# Reading substitutions at a nanobody interface

The target is a polymerase nucleotidyl transferase domain-containing protein from Cyanobacteriota, or possibly one domain of it: MNYLGSSTLTAQIPIAHGLMISGESLKKICQHWQIVELSLFGSILREDFNVDSDIDVLVEFAAAARITFFDLDVIEQQLSQLFNRPVDVVTKPAIQQSHNPIRRQNILANSKVIYEQR

The starting binder is a nanobody (VHH): EVQLVESGGGLVQPGGSLRLSCAASGFLSSSFAFIGWVRRAPGKGEELVAYYVLQLRYTDYADSVKGRFTISADISKNTAYLQMNSLRVEDTAVYYCAKIEFIGGELEVHWGQGTLVTVSS

Here is the predicted structure of the unmutated complex.
């Protein structure tokens, strides 16, 4: 994959496995929905990621955010357009409340942050 | 403002080696940090040669340099390196270091001034 210089990198950032996303779009989605932390987990972090793999995303919202299940569906759609692949969103409270300790530990211990407000 | 300073370019014969350095005036500590090398030969477009995404521990290379070039970083010195082995005439170009990061939710892109690599007998 060839870049055409500084303006190309401003428009698109490399992630992994040849995936390129708009950094500006990621920022706008996160700011609009009050996402304070967005992390990747699952197969995108491994060598077995392929054309059939979904993108697994862990999100944390600001404490004041009022996010409904309908909002989560919209967020998934927006992130799926960003990654040009299906995206599955898991919220941090949902995984922390999970009664499956193996899933909870695997996701929280192995996720990698790619967007964070500070 | 973050500033990137490249060094290590020069004239070398085909088959030779060079190591490029990219020293950052800031540090590589954000939720996302890409550091990479882009080259531009006269009359040609720019090519992303090698890069590292720190948080994902992901490296990749252009097909044209795979197996010959290696990117690395020394976090304690805020410096990235490009080891270039088995150099060819077609590797002749100005090499630029680039850094992309999110700082406080804002996307920042920084470029170095470039360092010339000439491969010629």
């Amino acid at each position: 994959m060839n870049y055409l210089g500084s303006s190309t990198l401003t428009a698109q950032i490399p992630i992994a496995h040849g995936l390129m996303i708009s950094g500006e779009s990621l920022k706008k989605i996160c700011q609009h929905w009050q996402i304070v932390e967005l992390s990747l987990f699952g197969s995108i972090l491994r060598e077995d990621f392929n054309v059939d793999s979904d993108i697994d995303v862990l999100v944390e919202f600001a404490a004041a955010a009022r996010i409904t299940f309908f909002d989560l569906d919209v967020i998934e759609q927006q992130l799926s357009q960003l990654f040009n692949r299906p995206v599955d969103v898991v919220t941090k409270p949902a995984i922390q409340q999970s009664h499956n300790p193996i899933r909870r530990q695997n996701i929280l211990a192995n996720s990698k942050v790619i967007y964070e407000q500070r | 403002e973050v500033q990137l300073v490249e060094s290590g370019g020069g004239l070398v014969q085909p088959g030779g080696s060079l190591r490029l350095s990219c020293a950052a005036s800031g540090f590589l500590s954000s939720s996302f940090a890409f550091i990479g090398w882009v080259r531009r030969a006269p009359g040609k477009g720019e090519e992303l040669v090698a890069y590292y995404v720190l948080q994902l521990r992901y490296t990749d290379y252009a097909d044209s340099v795979k197996g010959r070039f290696t990117i690395s970083a020394d976090i304690s010195k805020n410096t990235a390196y490009l080891q270039m082995n088995s150099l060819r005439v077609e590797d002749t170009a100005v090499y630029y270091c680039a850094k992309i990061e999110f700082i406080g939710g804002e996307l920042e892109v920084h470029w170095g001034q470039g360092t010339l690599v000439t491969v010629s007998s």

The site combines target strand residues I13 to A16 and K112 to Y115 with helical residues L9, G23, L26 and K27. All three binding loops (CDR1 to CDR3) and part of the nanobody framework meet it. Numbering runs sequentially along each chain and follows no antibody scheme.

Every effect rests on a structure prediction model's interface score, so structures and outcomes alike are computed, not measured. Each mutant is compared with the parent, the best design so far, and its substitutions carry forward only if it becomes the new parent.

## F102L

In CDR3, F102 lies against target G23, L26, K27 and Y115. What happens when leucine replaces it?

The mutant is far inferior by the score, and the binder can no longer be placed confidently. In this loop, the smaller leucine probably leaves a largely nonpolar patch poorly covered.

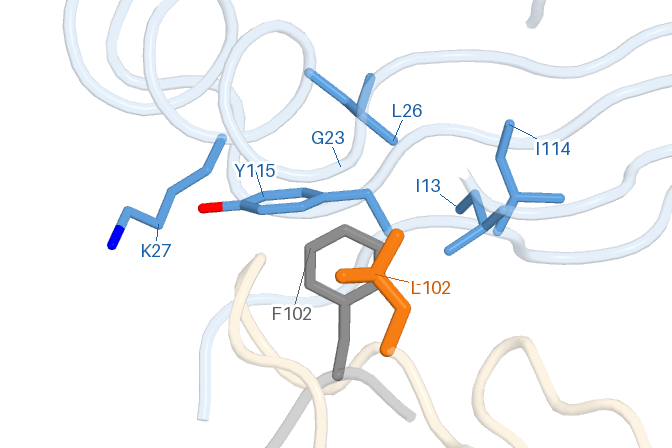
F102L is shown near target G23, L26, K27 and Y115, with the old side chain gray, the new one orange and target residues blue. The close-ups each come from a single predicted structure, whose polar contacts are dashed; the text follows the consensus of the predictions, so the two can differ.

## E106A

E106, also in CDR3, forms a salt bridge with target K27. How does alanine compare?

By the score it is far inferior, and no reliable pose emerges. Alanine has neither glutamate's charge nor its reach, so losing the pairing with lysine is the likely cause.

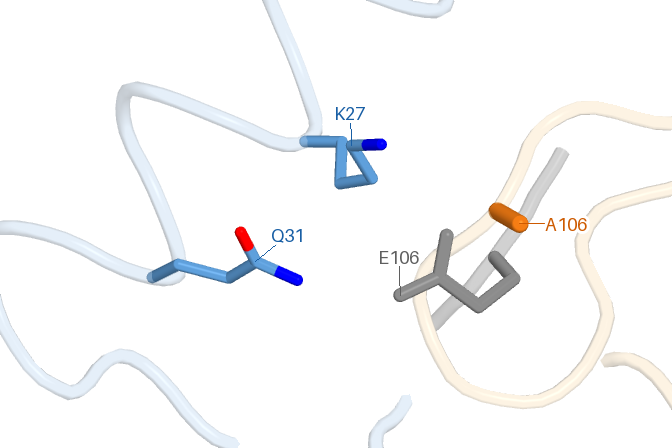
E106A is laid onto the parent's pose beside target K27 and Q31.

## S31I and Q55H

S31 in CDR1 grazes target V113 and E116, while Q55 in CDR2 grazes target K112 and V113. What do isoleucine at 31 and histidine at 55 do?

Together they are inferior by the score. The binder's placement becomes uncertain, so contacts cannot explain the loss, and neither substitution can be singled out.

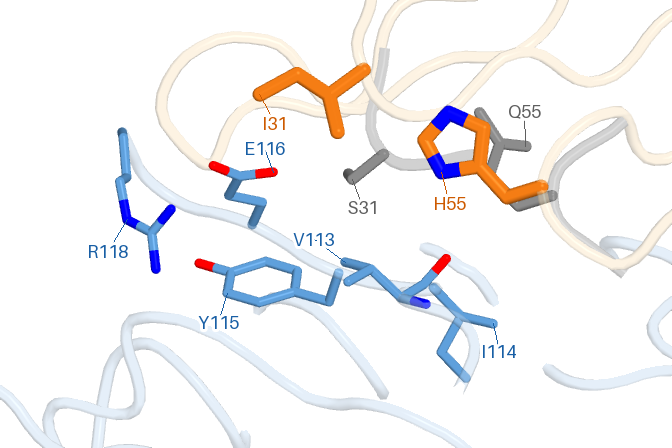
S31I and Q55H appear with target V113, I114, Y115 and E116.

## Q55N

Binder Q55 only brushes target K112 and V113. Does shortening it by one carbon matter?

Q55N is superior by the score and becomes the parent. The asparagine hydrogen-bonds to the backbone of target V113. Its shorter, less flexible side chain probably holds the amide at a suitable distance from the strand.

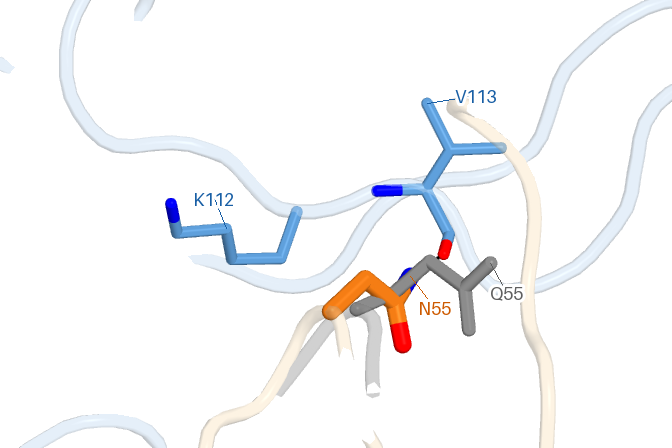
Q55N is drawn beside target K112 and V113.

## L107F

L107 in CDR3 rests on target G23. How does phenylalanine fare there?

It proves far inferior by the score, with no dependable model of the complex. Binder F102 already covers target G23, so a second ring may compete for the same space.

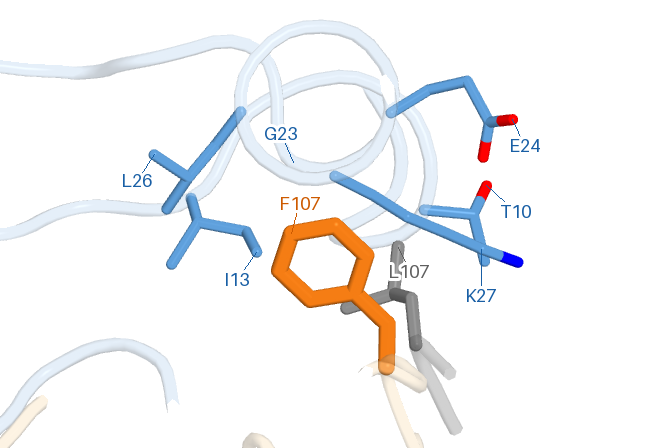
L107F is shown among target I13, G23, L26 and K27.

## G104A and L107P

G104 in CDR3 skims target E116, Q117 and R118, and binder L107 contacts target G23. What follows from alanine at 104 and proline at 107?

The pair is far inferior by the score and yields no trustworthy pose. Both substitutions restrict the backbone and could distort the loop, but their effects cannot be separated.

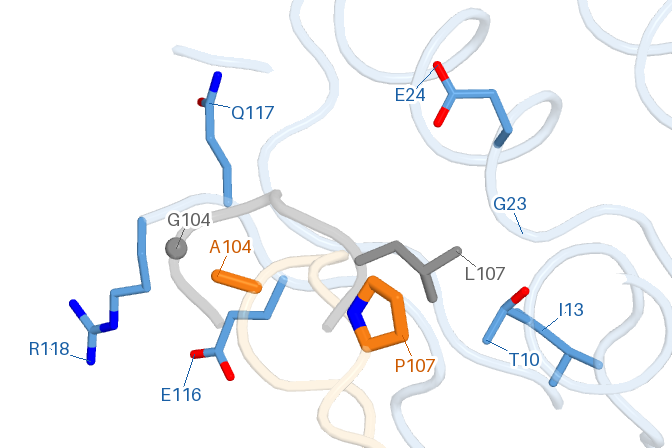
G104A and L107P appear with target G23, E116, Q117 and R118.

## G105L

G105 in CDR3 shares a backbone-to-backbone hydrogen bond with target E116. What does adding a leucine side chain do?

The result is far inferior by the score, and the pose is unresolved. This close approach of two backbones may depend on glycine's small size or conformational freedom.

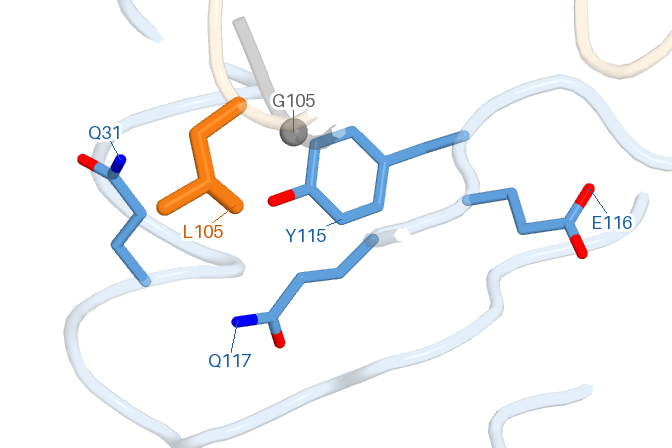
G105L is drawn near target Y115, E116 and Q117.

## F102L and L107F

In the parent, F102 touches target G23, L26 and Y115, while L107 touches target G23. What if the two binder positions exchange side chains?

The double mutant is superior by the score and becomes the parent. F107 now covers target I13, G23, L26 and Y115, and L102 lies against target Y115 and E116. The backbone hydrogen bond of binder G105 moves from target E116 to Y115.

Each substitution alone was far inferior, so the gain belongs to the combination. The patch seems to suit one aromatic ring, supplied from either position, better than none or two.

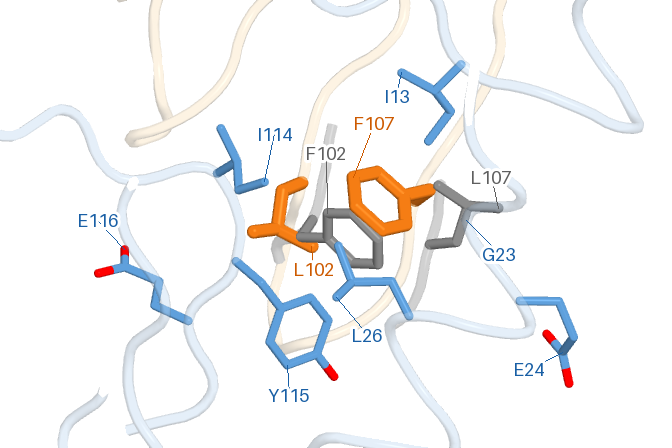
F102L and L107F are shown with target I13, G23, L26, Y115 and E116.

## F32Y

F32 in CDR1 sits among target I13, I15 and I114. What difference does a ring hydroxyl make?

Tyrosine is superior by the score, and F32Y joins the parent. Y32 contacts target I13, P14 and I114 and hydrogen-bonds to the P14 backbone. Binder V53 and L56 also gain packing, although binder R57 nears the like-charged target K112. The likely benefit is a satisfied hydroxyl on a ring that still fits.

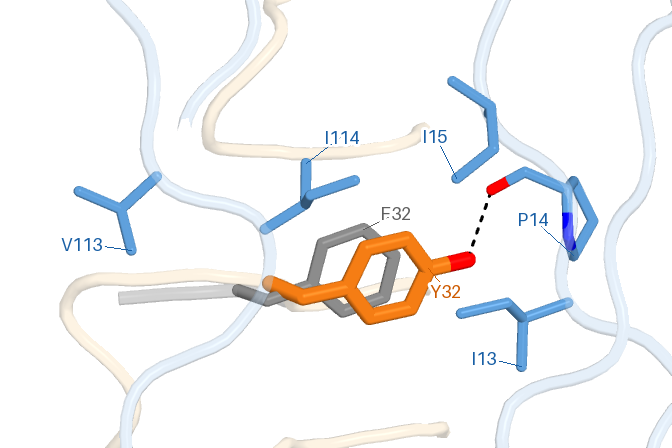
F32Y appears beside target I13, P14, I15 and I114.

## F34Y and V53T

F34 in CDR1 contacts target L9 and P14, and V53 in CDR2 meets the same proline. How do tyrosine at 34 and threonine at 53 compare?

By the score, this mutant is far inferior. Both residues still touch target P14, and Y34 hydrogen-bonds to the backbone of target L9, but framework E46 loses its hydrogen bonds to target Y3 and T8. Added polarity on a nonpolar surface may shift the binder, though either substitution could be responsible.

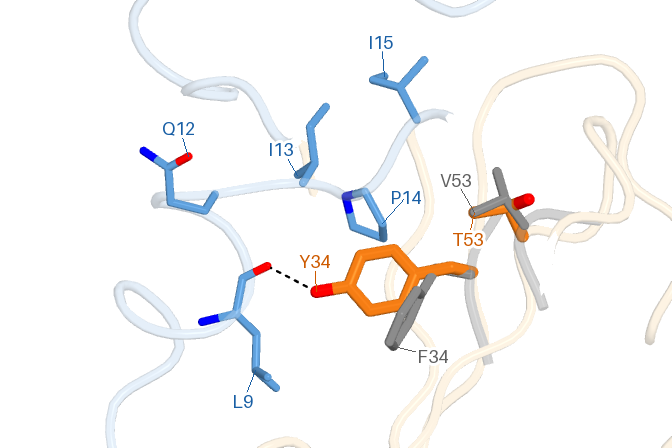
F34Y and V53T are drawn with target L9, I13 and P14.

## L102V and V109Q

Binder L102 touches target Y115 and E116, while V109 in CDR3 hardly reaches target L9 and T10. What comes of valine at 102 and glutamine at 109?

The score is essentially unchanged. V102 keeps only target Y115, while Q109 rests on target L9 and hydrogen-bonds to its backbone. Binder F107 also loses target L26, so gains and losses may cancel.

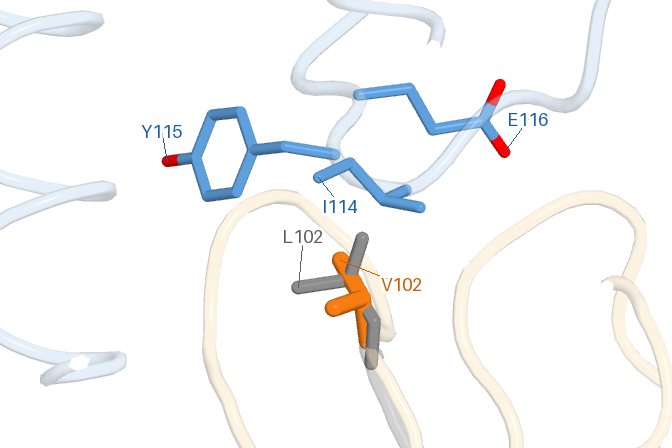
L102V is shown beside target I114, Y115 and E116.

## Y58L and A98M

Y58 in CDR2 lies on target A16 and H17 and hydrogen-bonds to the H17 backbone. A98 in CDR3 makes marginal contact with target L9. How do leucine at 58 and methionine at 98 fare?

They are far inferior by the score. L58 retains only target A16, M98 finds no steady partner, and binder F34 and I100 lose target L9, although other residues pick it up. The missing hydrogen bond, methionine's bulk or both could be to blame.

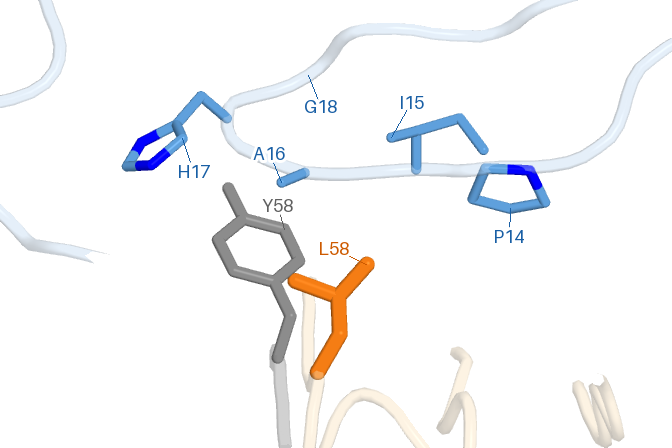
Y58L appears near target A16, H17 and G18.

## S31R

Binder S31 now contacts target V113 and E116, with a hydrogen bond to the glutamate. What does arginine change?

The mutant is level with the parent by the score. R31 keeps both contacts and forms a salt bridge with target E116. The cost of ordering and desolvating a long, charged side chain may offset that attraction.

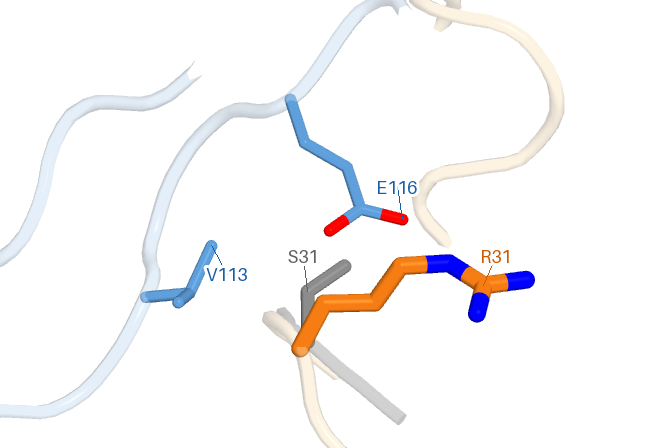
S31R is drawn with target V113 and E116.

## S31R and F107Y

Binder S31 hydrogen-bonds to target E116, and binder F107 covers target I13, G23, L26 and Y115. What if arginine at 31 comes with tyrosine at 107?

Again the score hardly moves. R31 makes its salt bridge but approaches positively charged target R118. Y107 gains a hydrogen bond to the backbone of target I114 and loses target L26, apparently an even trade.

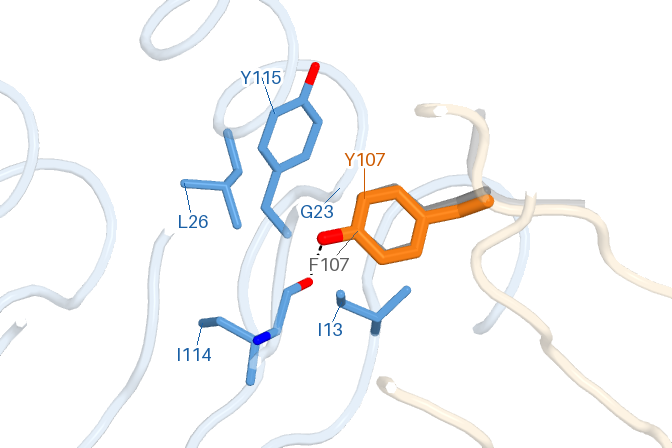
F107Y is shown among target I13, G23, L26, I114 and Y115.

## N55G

Binder N55 hydrogen-bonds to the backbone of target V113. What happens without its side chain?

Glycine is inferior by the score. The bond disappears, leaving only a faint contact with target K112. This supports a role for the amide, although extra loop flexibility could also contribute.

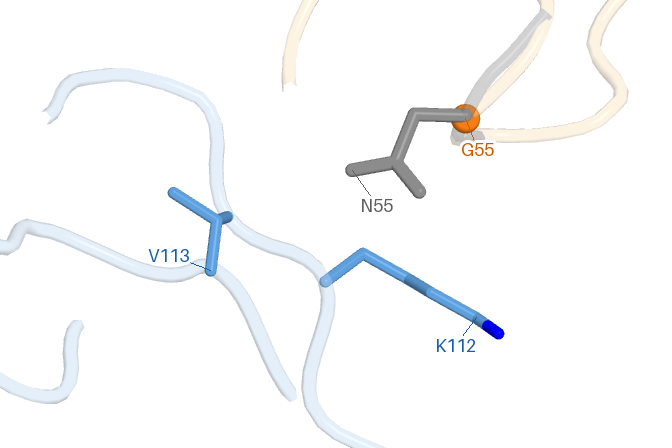
N55G appears beside target K112 and V113.

## Y32W

Binder Y32 meets target I13, P14 and I114 and hydrogen-bonds to the P14 backbone. How does tryptophan do?

The larger ring is far inferior by the score. W32 keeps target I13 and I114 but loses both interactions with P14, and framework R40 and E46 lose contacts with target Y3. The indole probably cannot reproduce tyrosine's bonding geometry and may displace the binder.

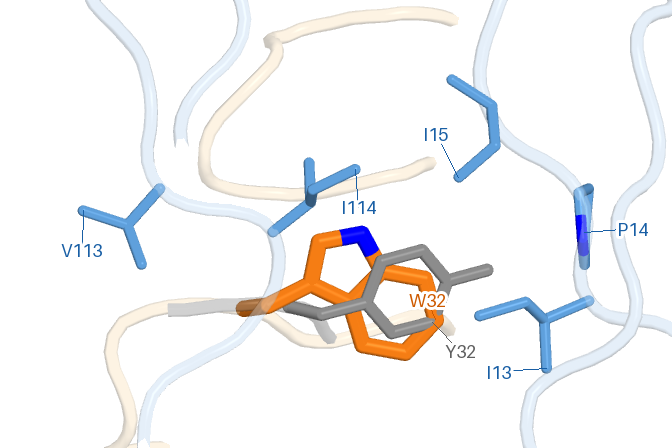
Y32W is drawn near target I13, P14 and I114.

## V109I

Binder V109 is only just in touch with target L9 and T10. Does isoleucine's extra carbon make a difference?

Mutant and parent are about equal by the score. I109 settles against target L9, while framework E46 loses its hydrogen bond to target Y3. Position 109 seems tolerant, with little to gain from added contact.

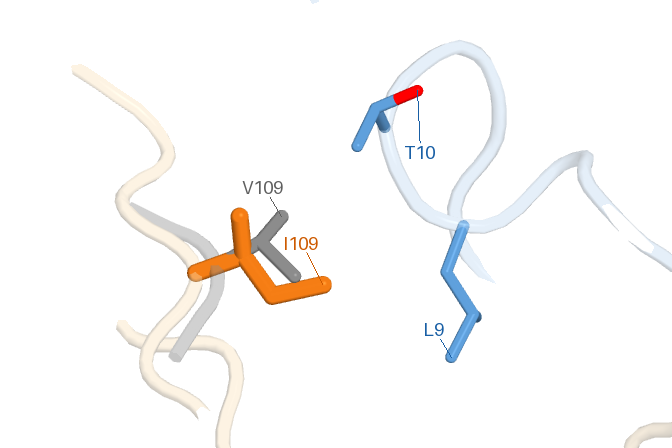
V109I is shown with target L9 and T10.

## L56F and I100V

L56 in CDR2 contacts target I15, K112 and I114, and I100 in CDR3 contacts target L9 and I13. What results from phenylalanine at 56 and valine at 100?

The score stays about the same. F56 additionally reaches target A16, L40 and L45, but V100 loses target I13 and some framework contacts disappear. The substitutions may offset each other, or each may matter little.

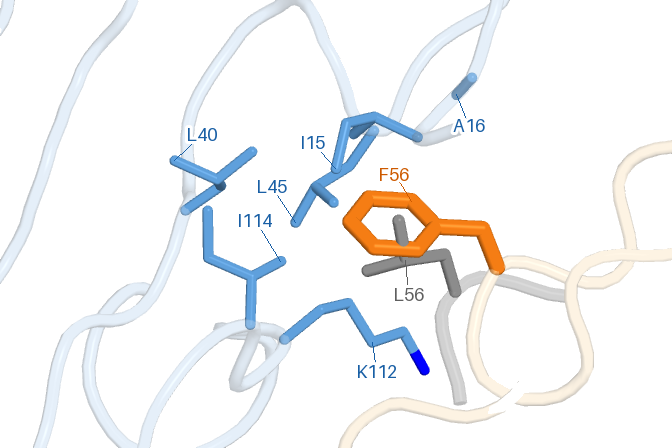
L56F appears among target I15, A16, L40, L45, K112 and I114.

## I100W

Binder I100 lies against target L9 and I13. What is the effect of tryptophan here?

I100W is far inferior by the score, with no convincing placement of the binder. A space that accepts isoleucine or valine is probably too tight for an indole ring.

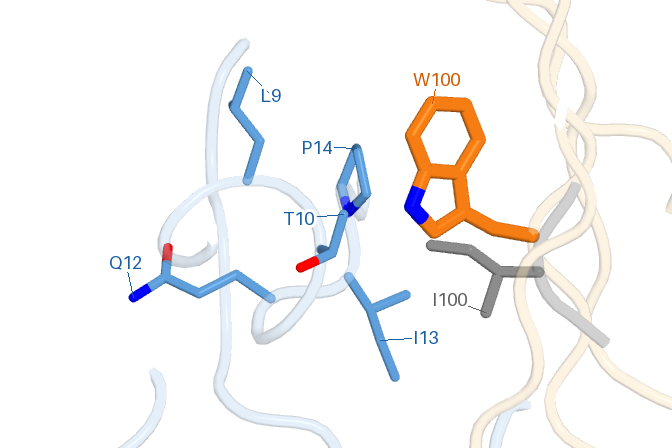
I100W is drawn with target L9, T10, I13 and P14.

## The resulting design

The best design carries F32Y, Q55N, F102L and L107F: EVQLVESGGGLVQPGGSLRLSCAASGFLSSSYAFIGWVRRAPGKGEELVAYYVLNLRYTDYADSVKGRFTISADISKNTAYLQMNSLRVEDTAVYYCAKIELIGGEFEVHWGQGTLVTVSS

It is far superior to the starting design by the score, and its interface is predicted with confidence.

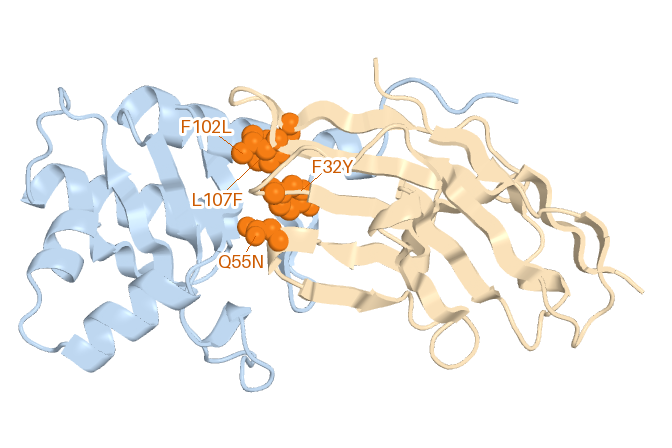
The final complex shows the target in pale blue and the binder in pale orange, with side chains that differ from the start as orange spheres.

## What this target wants from a binder

The predictions favor one aromatic ring on the patch around target G23, L26 and Y115, best supplied from binder position 107 with a smaller aliphatic residue at 102. Nearby, they favor glutamate at 106 to pair with target K27, and glycine at 105.

Along the target strands, they favor side chains that hydrogen-bond to backbone: binder Y32 to target P14, and binder N55 to target V113. Binder Y58 probably serves a similar role at target loop residue H17, though it was never changed alone. Nonpolar binder F34, L56 and I100 cover target L9, I13, P14, I15 and I114, while framework residues such as E46 and W111 meet the target's N-terminal segment.

The predictions disfavor phenylalanine at both 102 and 107, leucine at both, and tryptophan at 32 or 100. Proline at 107 and hydroxyls at 34 and 53 are suspect, but only on the evidence of double mutants. A salt bridge from 31 or extra packing from 109 brings no clear gain, so an added contact does not by itself imply stronger predicted binding.